The target is a DNA alkylation repair protein from a Thermoprotei archaeon, possibly one domain of the full protein.

Target sequence: MGIALRVIVNLARQNRREVFQLLKEWTSSNNKWVRRRAMASIATYIRAKPDDAEYCLKIVENLMEEEDKNVRKAVAWALREISKRDPEAVYNFLIKYASSQNRNTKWIVRSDSRKLPKNLKIKT

Starting binder, the first reference: SDEEEEERYEQIIEEAERAIEDVEEQAKEAVKRGLDKDKVEKVKDMILYDILRVAVKNINGNLKKVLKGFEKHKKRFKKLLKKLEEEAEDN

The two are predicted to dock like this:
């Protein structure tokens, strides 16, 4: 985990709104490594701030149709880290996409639904 | 190519990290010199946020332009610290 990810988490402690606005902007970047870094930042942040699942999911949602395989894997990773802390929040988030026709969205939903508790599984 | 794009991304992020570390070190030394920790921290956080913004907004640009942006904000930080020092001396 690079220094920049540690800095983002520390900045968010006193500047959560501003940092999350920055992360949201990163999800719109034409550069896939920037989009991937947004998800890595979320995955790191939720470990430090487990009660902030809803803020994190607002950022993740921008990449639910992500076309780049490596970025899409980072989306799945971020969702897994969030689900370890707040499985119900991730369940409620993923059910919104259960009937999606987007292949990349379907992949993310299937990948992360396997990590949810058995009583929260999503039919895909 | 993806390799060239990743390499430029990594180089810019590394330079941003160096600039951030420099600012963090200067902030730590300013507090050691007696400046108010909360005031220094707020100025530091503003500068760090701006450095990250420069890096990402210009990630597809050339490295020289990005580095100029980092230097601009590091200079701005030093000016803000000097202003805090002048305010402390006046009181």
């Amino acid at each position: 985990m690079g220094i920049a990810l540690r800095v983002i988490v520390n900045l968010a402690r006193q500047n959560r709104r501003e940092v999350f606005q920055l992360l949201k902007e990163w999800t719109s970047s034409n550069n896939k490594w920037v989009r991937r870094r947004a998800m890595a930042s979320i995955a790191t942040y939720i470990r430090a701030k487990p009660d902030d699942a809803e803020y994190c999911l607002k950022i993740v949602e921008n990449l639910m149709e992500e076309e780049d395989k490596n970025v899409r894997k980072a989306v799945a990773w971020a969702l897994r880290e969030i689900s370890k802390r707040d499985p119900e929040a991730v369940y409620n988030f993923l059910i919104k996409y259960a009937s999606s026709q987007n292949r990349n969205t379907k992949w993310i939903v299937r990948s992360d639904s396997r990590k949810l508790p058995k009583n929260l599984k999503i039919k895909t | 190519s993806d390799e060239e794009e990743e390499e430029r991304y990594e180089q810019i992020i590394e330079e941003a990290e160096r600039a951030i570390e420099d600012v963090e070190e200067q902030a730590k030394e300013a507090v050691k010199r007696g400046l108010d920790k909360d005031k220094v921290e707020k100025v530091k956080d503003m500068i760090l946020y701006d450095i990250l913004r420069v890096a990402v907004k210009n990630i597809n640009g050339n490295l020289k332009k990005v580095l100029k942006g980092f230097e601009k904000h590091k200079k701005r930080f030093k000016k803000l610290l000097k202003k805090l020092e002048e305010e402390a001396e006046d009181n």

The structures and the outcomes given here are all computed rather than measured, so real binding may turn out differently.

### Mutant 1: I20M

The I20M mutant brings no predicted gain and no predicted loss, so the reference stays as it is. Residue 20 sits on the binder's helix 1, where Ile20 packs against the target's Val7. Met20 does the same. One nonpolar side chain probably stands in well enough for another here. Some packing by the binder's Asp2, Glu5 and Tyr9 disappears, at no evident cost.

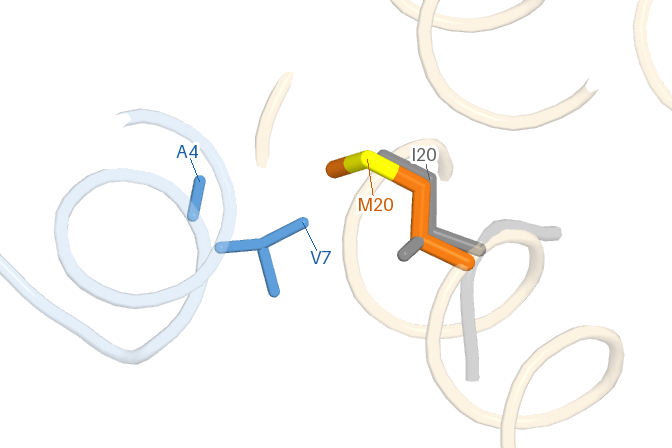
The I20M replacement, with the old side chain in gray, the new one in orange, and the target's Ala4 and Val7 in blue. Throughout, dashed lines are the polar contacts of just the one model drawn; the text goes by what most predictions agree on, which may be fewer bonds.

### Mutant 2: E5F, E6K, I59M

Once E5F, E6K and I59M are in the sequence, predicted affinity is far lower, and the reference is kept. In the reference, Glu5 and Glu6 on helix 1 both lie against the target's Trp33, with Glu5 also touching Asn31. Ile59, in a loop, packs on Asn31 and Val34. The model finds no reliable placement for the mutant, so its new contacts cannot be read. Lys6 reverses a charge close to the target's Lys32 and Arg36, which may hurt, but the three replacements cannot be separated.

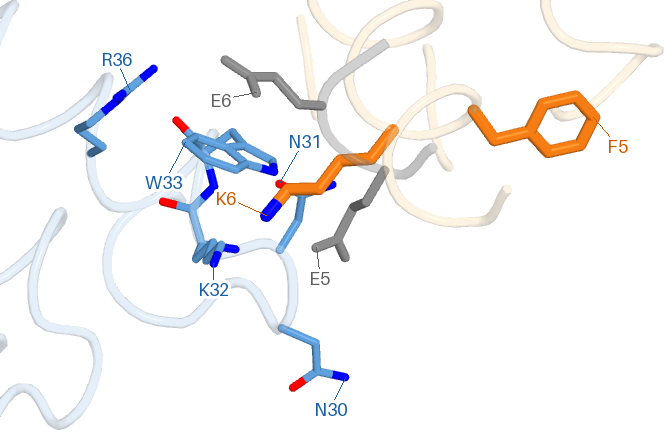
E5F and E6K, laid onto the earlier design's pose, with the target's Asn30, Asn31, Lys32, Trp33 and Arg36.

### Mutant 3: E5R

Binding to the target is assessed here for E5R alone, and the mutant is predicted to bind far less strongly than the reference, which remains in place. Glu5 packs on the target's Asn31 and Trp33. With Arg5 the prediction settles on no dependable pose, so there are no new contacts to compare. A likely reason is charge: arginine puts a positive group near the target's Lys32, where the reference has a negative one.

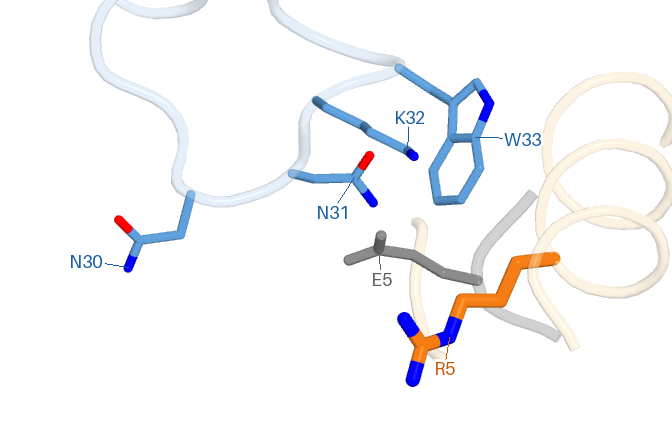
The E5R replacement, with the target's Asn30, Asn31, Lys32 and Trp33.

### Mutant 4: E5N, Y9R, E17N

The mutant with E5N, Y9R and E17N shows no predicted gain and no loss; the reference does not change. All three residues are on helix 1. In the reference, Tyr9 packs on the target's Trp33, Val34 and Arg37 and hydrogen-bonds to Arg37, while Glu17 hydrogen-bonds to the backbone of Ile3 and Ala4. In the mutant the binder is placed differently. Asn5 has no steady contact, Arg9 lies against Gln21, and Asn17 hydrogen-bonds to Trp26 and Arg37. The new set of contacts seems to make up for the old, though they do not show what each replacement contributes.

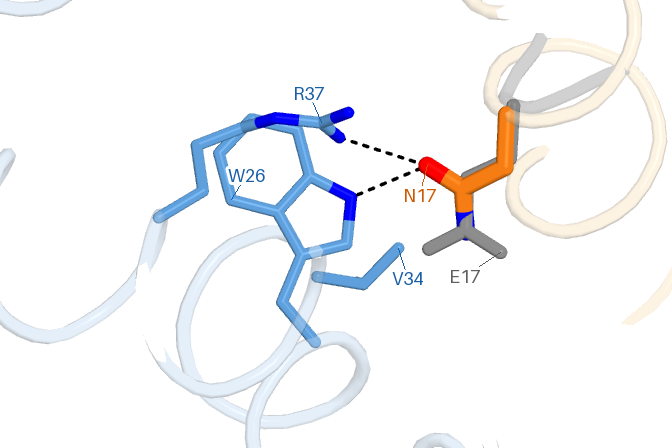
The E17N replacement, with the old binder laid onto the new pose, and the target's Trp26, Val34 and Arg37.

### Mutant 5: L52R

Once L52R is in the sequence, predicted affinity is lower, and the reference is retained. Leu52 is on helix 2 and packs on the target's Leu22. In the mutant the binder shifts, and Arg52 rests against Val7, Asn10 and Leu11 instead. A charged side chain is probably a poor replacement for leucine beside a nonpolar partner such as Leu22, and the shifted pose does not recover what is lost.

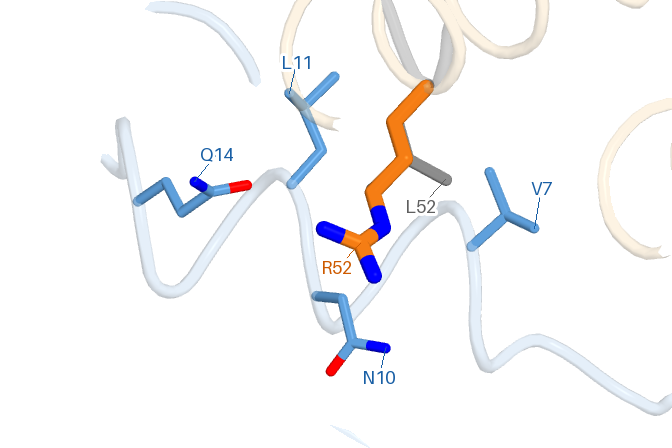
The L52R replacement, with the old binder laid onto the new pose, and the target's Val7, Asn10, Leu11 and Gln14.

### Mutant 6: E5S

For the E5S mutant, what is assessed is again binding to the target, and it is predicted to bind as strongly as the reference, which stays. Glu5 packs on the target's Asn31 and Trp33; Ser5 hydrogen-bonds to Trp33. Elsewhere, the binder's Asn60 gains a hydrogen bond to Asn30, and Asp2 loses its packing on Lys32. A small, uncharged polar side chain appears to be enough at position 5, so glutamate's negative charge is not essential there.

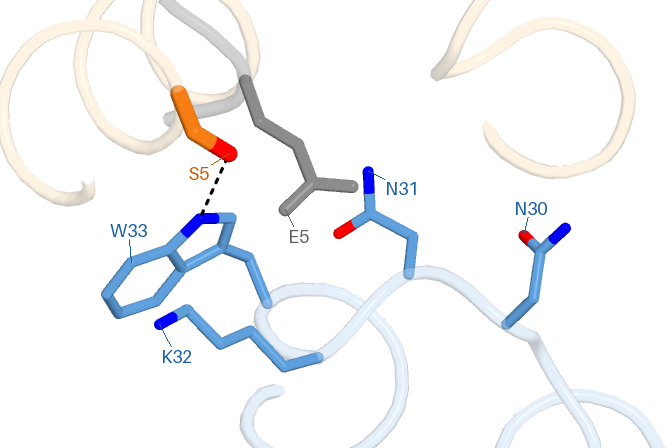
The E5S replacement, with the target's Asn30, Asn31, Lys32 and Trp33.

### Mutant 7: E21D

The E21D mutant gives no predicted gain and no loss, and the reference carries on. Glu21, on helix 1, packs on the target's Ile3. Asp21 has the same charge on a shorter side chain and makes no steady contact with the target. The packing on Ile3 therefore looks dispensable in this design.

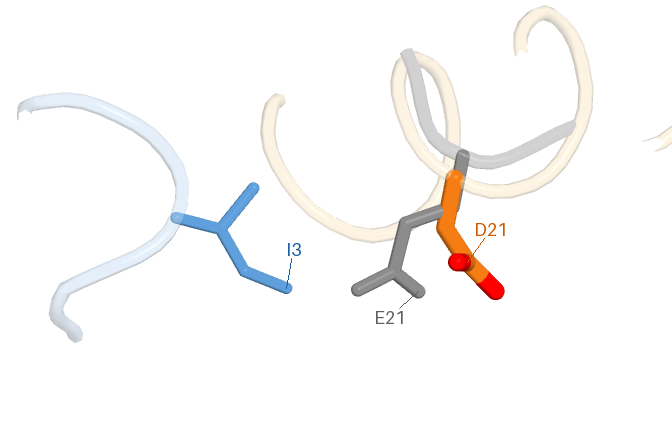
The E21D replacement, with the target's Ile3.

### Mutant 8: E17I

Once E17I is in the sequence, predicted affinity is far lower, so the replacement is not carried forward. Glu17 packs on the target's Ile3 and Ala4, and its side chain hydrogen-bonds to their backbone. No trustworthy pose emerges for the mutant. Isoleucine's side chain cannot form hydrogen bonds, and in this version of the binder their loss is a plausible cause.

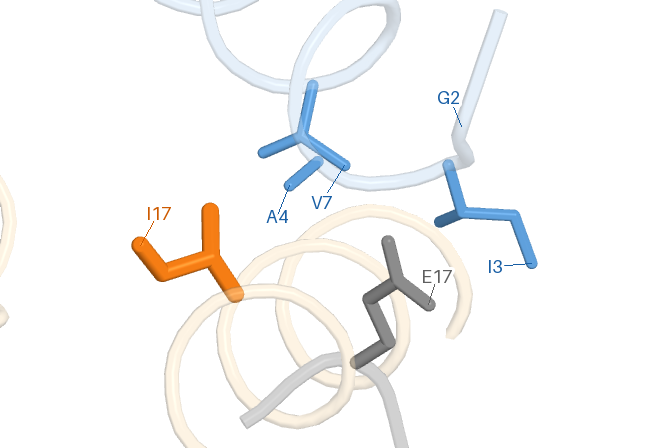
The E17I replacement, laid onto the earlier design's pose, with the target's Gly2, Ile3, Ala4 and Val7.

### Mutant 9: E5T, Y9A, R53Y

The assessment is of binding to the target with E5T, Y9A and R53Y together, and this mutant is predicted to bind far less strongly than the reference, which is kept. In the reference, Glu5 touches the target's Asn31 and Trp33, Tyr9 covers Trp33, Val34 and Arg37, and Arg53 on helix 2 forms a salt bridge with Glu25. The mutant's pose is too uncertain to show what replaces these. Ala9 removes an aromatic ring from the middle of a contact area, which may well matter, but no single replacement can be blamed.

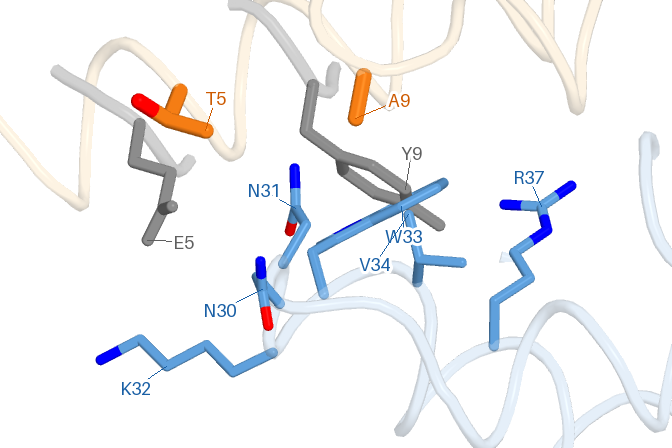
Y9A and E5T, with the target's Asn30, Asn31, Lys32, Trp33, Val34 and Arg37.

### Mutant 10: Y9F

The Y9F mutant is a keeper, predicted to bind the target better, and it becomes the new reference. Tyr9 packs on the target's Trp33, Val34 and Arg37 and hydrogen-bonds to Arg37. Phe9 gives up the hydrogen bond but still packs on all three residues. The likely lesson is that the aromatic ring does the useful work here, and that a fully nonpolar ring suits the site at least as well as one with a hydroxyl.

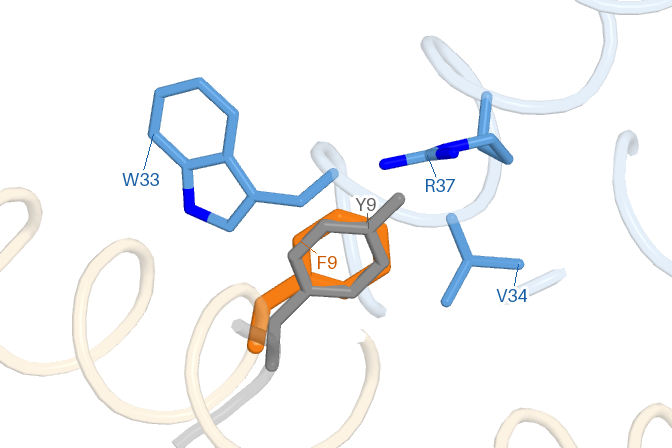
The Y9F replacement, with the target's Trp33, Val34 and Arg37.

### Mutant 11: E17A

Once E17A is added to the reference that carries Phe9, predicted affinity is far lower, and the reference stands. Glu17 here packs on the target's Gly2 and Ile3 and hydrogen-bonds to the backbone of Ile3 and Ala4. The mutant has no reliable pose to inspect. As with isoleucine, alanine's side chain cannot form those hydrogen bonds, and this version of the binder seems to depend on them.

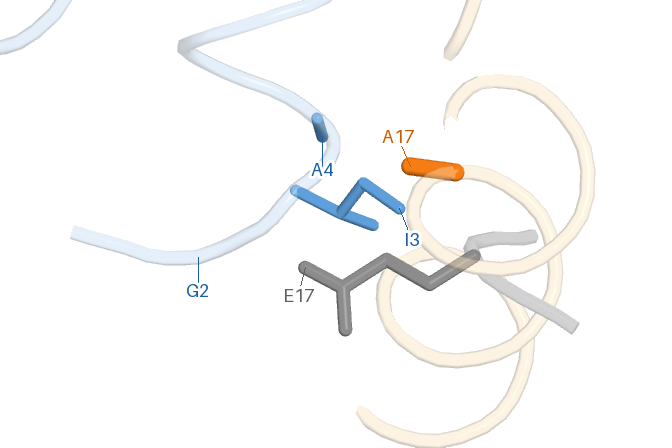
The E17A replacement, laid onto the earlier design's pose, with the target's Gly2, Ile3 and Ala4.

### Mutant 12: E5R, F9I, E24S

With E5R, F9I and E24S in place, binding to the target is assessed once more, and the mutant is predicted to bind far less strongly than the reference, which does not change. In the reference, Glu5 packs on and hydrogen-bonds to the target's Trp33, Phe9 covers Trp33, Val34 and Arg37, and Glu24 on helix 1 forms a salt bridge with Arg6. No dependable pose is available for the mutant. E5R is also very costly alone, so it may account for much of this loss; what F9I and E24S add is unknown.

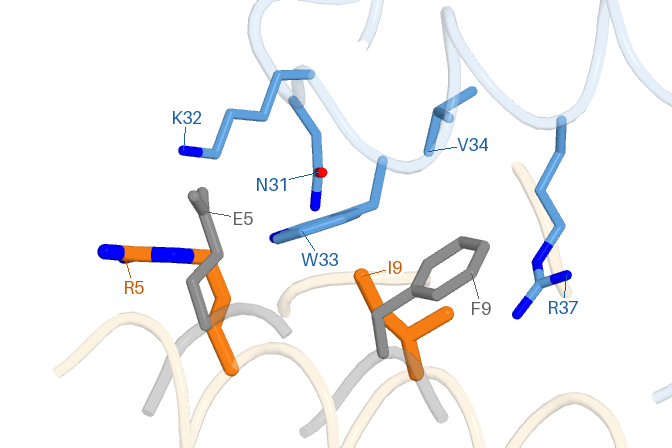
F9I and E5R, with the target's Asn31, Lys32, Trp33, Val34 and Arg37.

### Mutant 13: I13Q

The I13Q mutant is a keeper, predicted to bind the target better, and it replaces the reference. Ile13, on helix 1, has only marginal contact with the target's Ala4 and Arg37. Gln13 packs on Arg37 and hydrogen-bonds to it. A polar side chain probably suits this spot beside an arginine better than a nonpolar one. The binder's Arg53 also gains packing on Leu22.

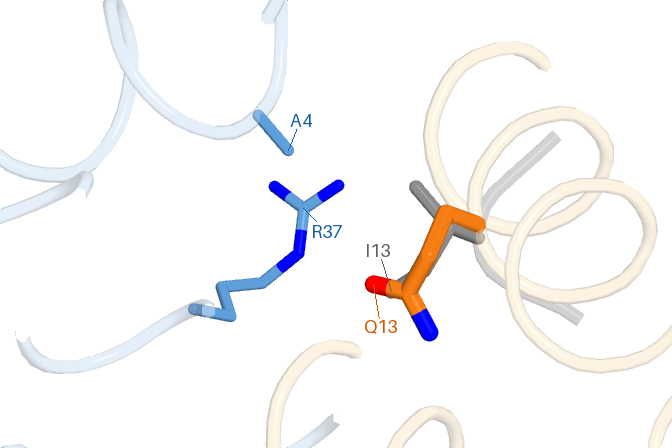
The I13Q replacement, with the target's Ala4 and Arg37.

### Mutant 14: E17A, L48A, H73Y

Once E17A, L48A and H73Y are in the sequence, predicted affinity is higher, and all three go into the new reference. Ala17 loses glutamate's hydrogen bonds but packs on the target's Ile3, Ala4 and Val7. On helix 2, Ala48 still packs on Leu11, as Leu48 does. Residue 73, on helix 3, has no steady contact before or after. Around them, Glu14 now touches Ile3, Ile20 reaches Leu11, Glu21 forms a salt bridge with Arg6, and Asp2 is no longer close to the like-charged Asp68. Asp45 loses its packing on Leu11. E17A fails on its own in an earlier reference, so its effect seems to depend on the rest of the binder. Smaller side chains may allow a closer fit, but the gain belongs to the set.

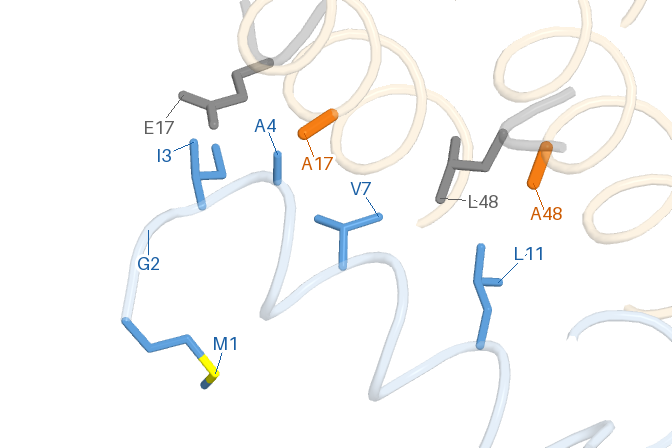
E17A and L48A, with the target's Met1, Gly2, Ile3, Ala4, Val7 and Leu11.

### Mutant 15: A48L, I59A, K83A

Assessed for binding to the target, the mutant with A48L, I59A and K83A is predicted to bind far less strongly than the reference, which is retained. Leu48 packs on the target's Leu11, just as Ala48 does. In the loop, Ile59 packs on Asn31, while Ala59 has only faint contact with Asn31 and Val34. Residue 83, on helix 3, has no steady contact either way. Asp45 and Tyr49 gain packing on Leu11, but Glu14 loses Ile3, Ala17 loses Val7, Ile20 loses Leu11, and Asp2 again lies near Asp68. The bulk of Leu48 may disturb the fit around Ala17, though the loss of Ile59 could matter as much.

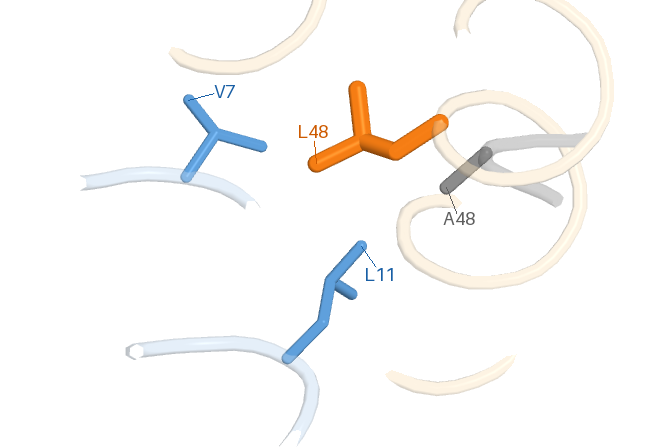
The A48L replacement, with the target's Val7 and Leu11.

### Mutant 16: K44I

The K44I mutant is one to drop, predicted to bind the target far worse, and the reference remains. Lys44, on helix 2, hydrogen-bonds to the target's Gln14. Ile44 has no steady contact, presumably because its nonpolar side chain cannot replace that bond. Tyr49 also loses its hydrogen bond to Asn15, Ile20 its packing on Leu11, and Glu21 its packing on Val7. New contacts from Tyr49 to Val19 and from Arg53 to Glu25 do not compensate.

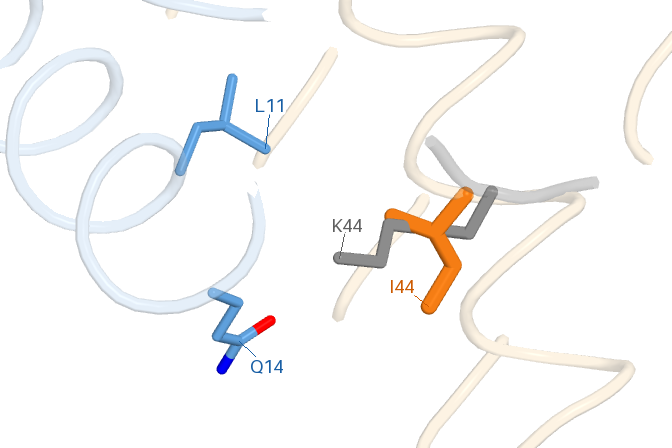
The K44I replacement, with the target's Leu11 and Gln14.

### Mutant 17: V56A

Once V56A is in the sequence, predicted affinity is unchanged, and so is the reference. Val56, on helix 2, packs on the target's Trp26 and Val34, and Ala56 still touches both. A small nonpolar side chain seems to be sufficient here. Ile20 loses its packing on Leu11, with no visible penalty.

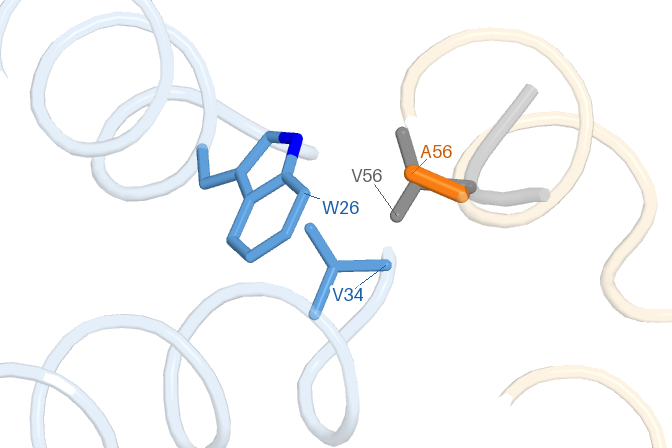
The V56A replacement, with the target's Trp26 and Val34.

### Mutant 18: A17K

Binding to the target is assessed for A17K, and the mutant is predicted to bind far less strongly than the reference, which stays. Ala17 packs on the target's Ile3, Ala4 and Val7; Lys17 keeps only Ile3. Glu21 loses both its packing on Ile3 and its salt bridge with Arg6, and Ile20 loses Leu11, while Asp45 and Tyr49 gain packing on Leu11. A long, charged side chain is probably a poor match for this small nonpolar patch.

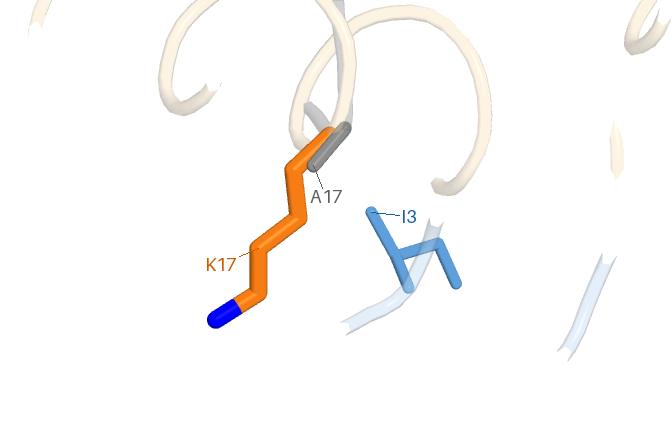
The A17K replacement, with the old binder laid onto the new pose, and the target's Ile3.

### Mutant 19: N60D

The N60D mutant offers no predicted gain and no loss, and the reference is unchanged. Asn60, in the loop after helix 2, has only slight contact with the target's Asn31, and so does Asp60. With so little contact at stake, the added negative charge probably has little to act on.

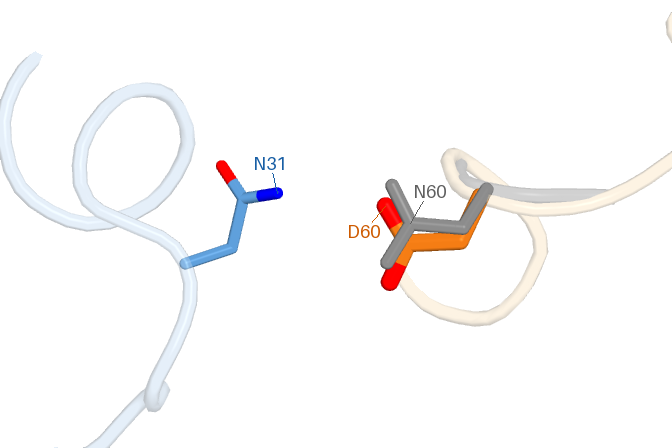
The N60D replacement, with the target's Asn31.

### The final design

The best design is the reference that emerges from mutant 14. It carries Y9F, I13Q, E17A, L48A and H73Y, and is predicted to bind far better than the starting binder.

Final binder: SDEEEEERFEQIQEEAARAIEDVEEQAKEAVKRGLDKDKVEKVKDMIAYDILRVAVKNINGNLKKVLKGFEKYKKRFKKLLKKLEEEAEDN

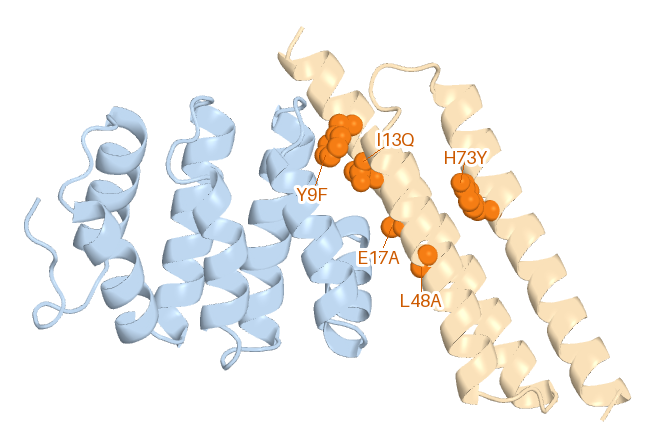
The whole final complex, with the target in pale blue, the binder in pale orange, and the side chains that differ from the start as orange spheres.

### What this target wants from a binder

The predictions favor a binder whose helix 1 offers an aromatic ring at position 9, against the target's Trp33, Val34 and Arg37. Phenylalanine is preferred to tyrosine there. Position 13 favors a polar side chain that can bond to Arg37, as glutamine does.

Further along helix 1, position 17 depends on its surroundings. Glutamate serves the early versions, and alanine works in the final one, beside Ile3, Ala4 and Val7. Isoleucine and lysine both do badly in the versions where they are tried. Position 20 needs a nonpolar side chain, and isoleucine and methionine do equally well.

On helix 2, position 52 favors leucine against Leu22, position 56 accepts valine or alanine beside Trp26 and Val34, and position 44 favors a lysine that can bond to Gln14. Alanine at position 48 belongs to the best design, but its own share is never isolated. The same doubt covers Ile59, which is replaced only alongside other residues.

The target's side of the interface is rich in positive charge, and in the final model the binder's Asp2, Glu6, Glu10 and Glu21 form salt bridges with Lys32, Arg36, Arg37 and Arg6. Only position 21 is tested alone, and aspartate does as well as glutamate there in the starting binder. Arginine at position 5 is best avoided, while serine is tolerated. Also to be avoided are a charge in place of Leu52 and a nonpolar side chain in place of Lys44. Position 60 has little influence, so effort is better spent elsewhere.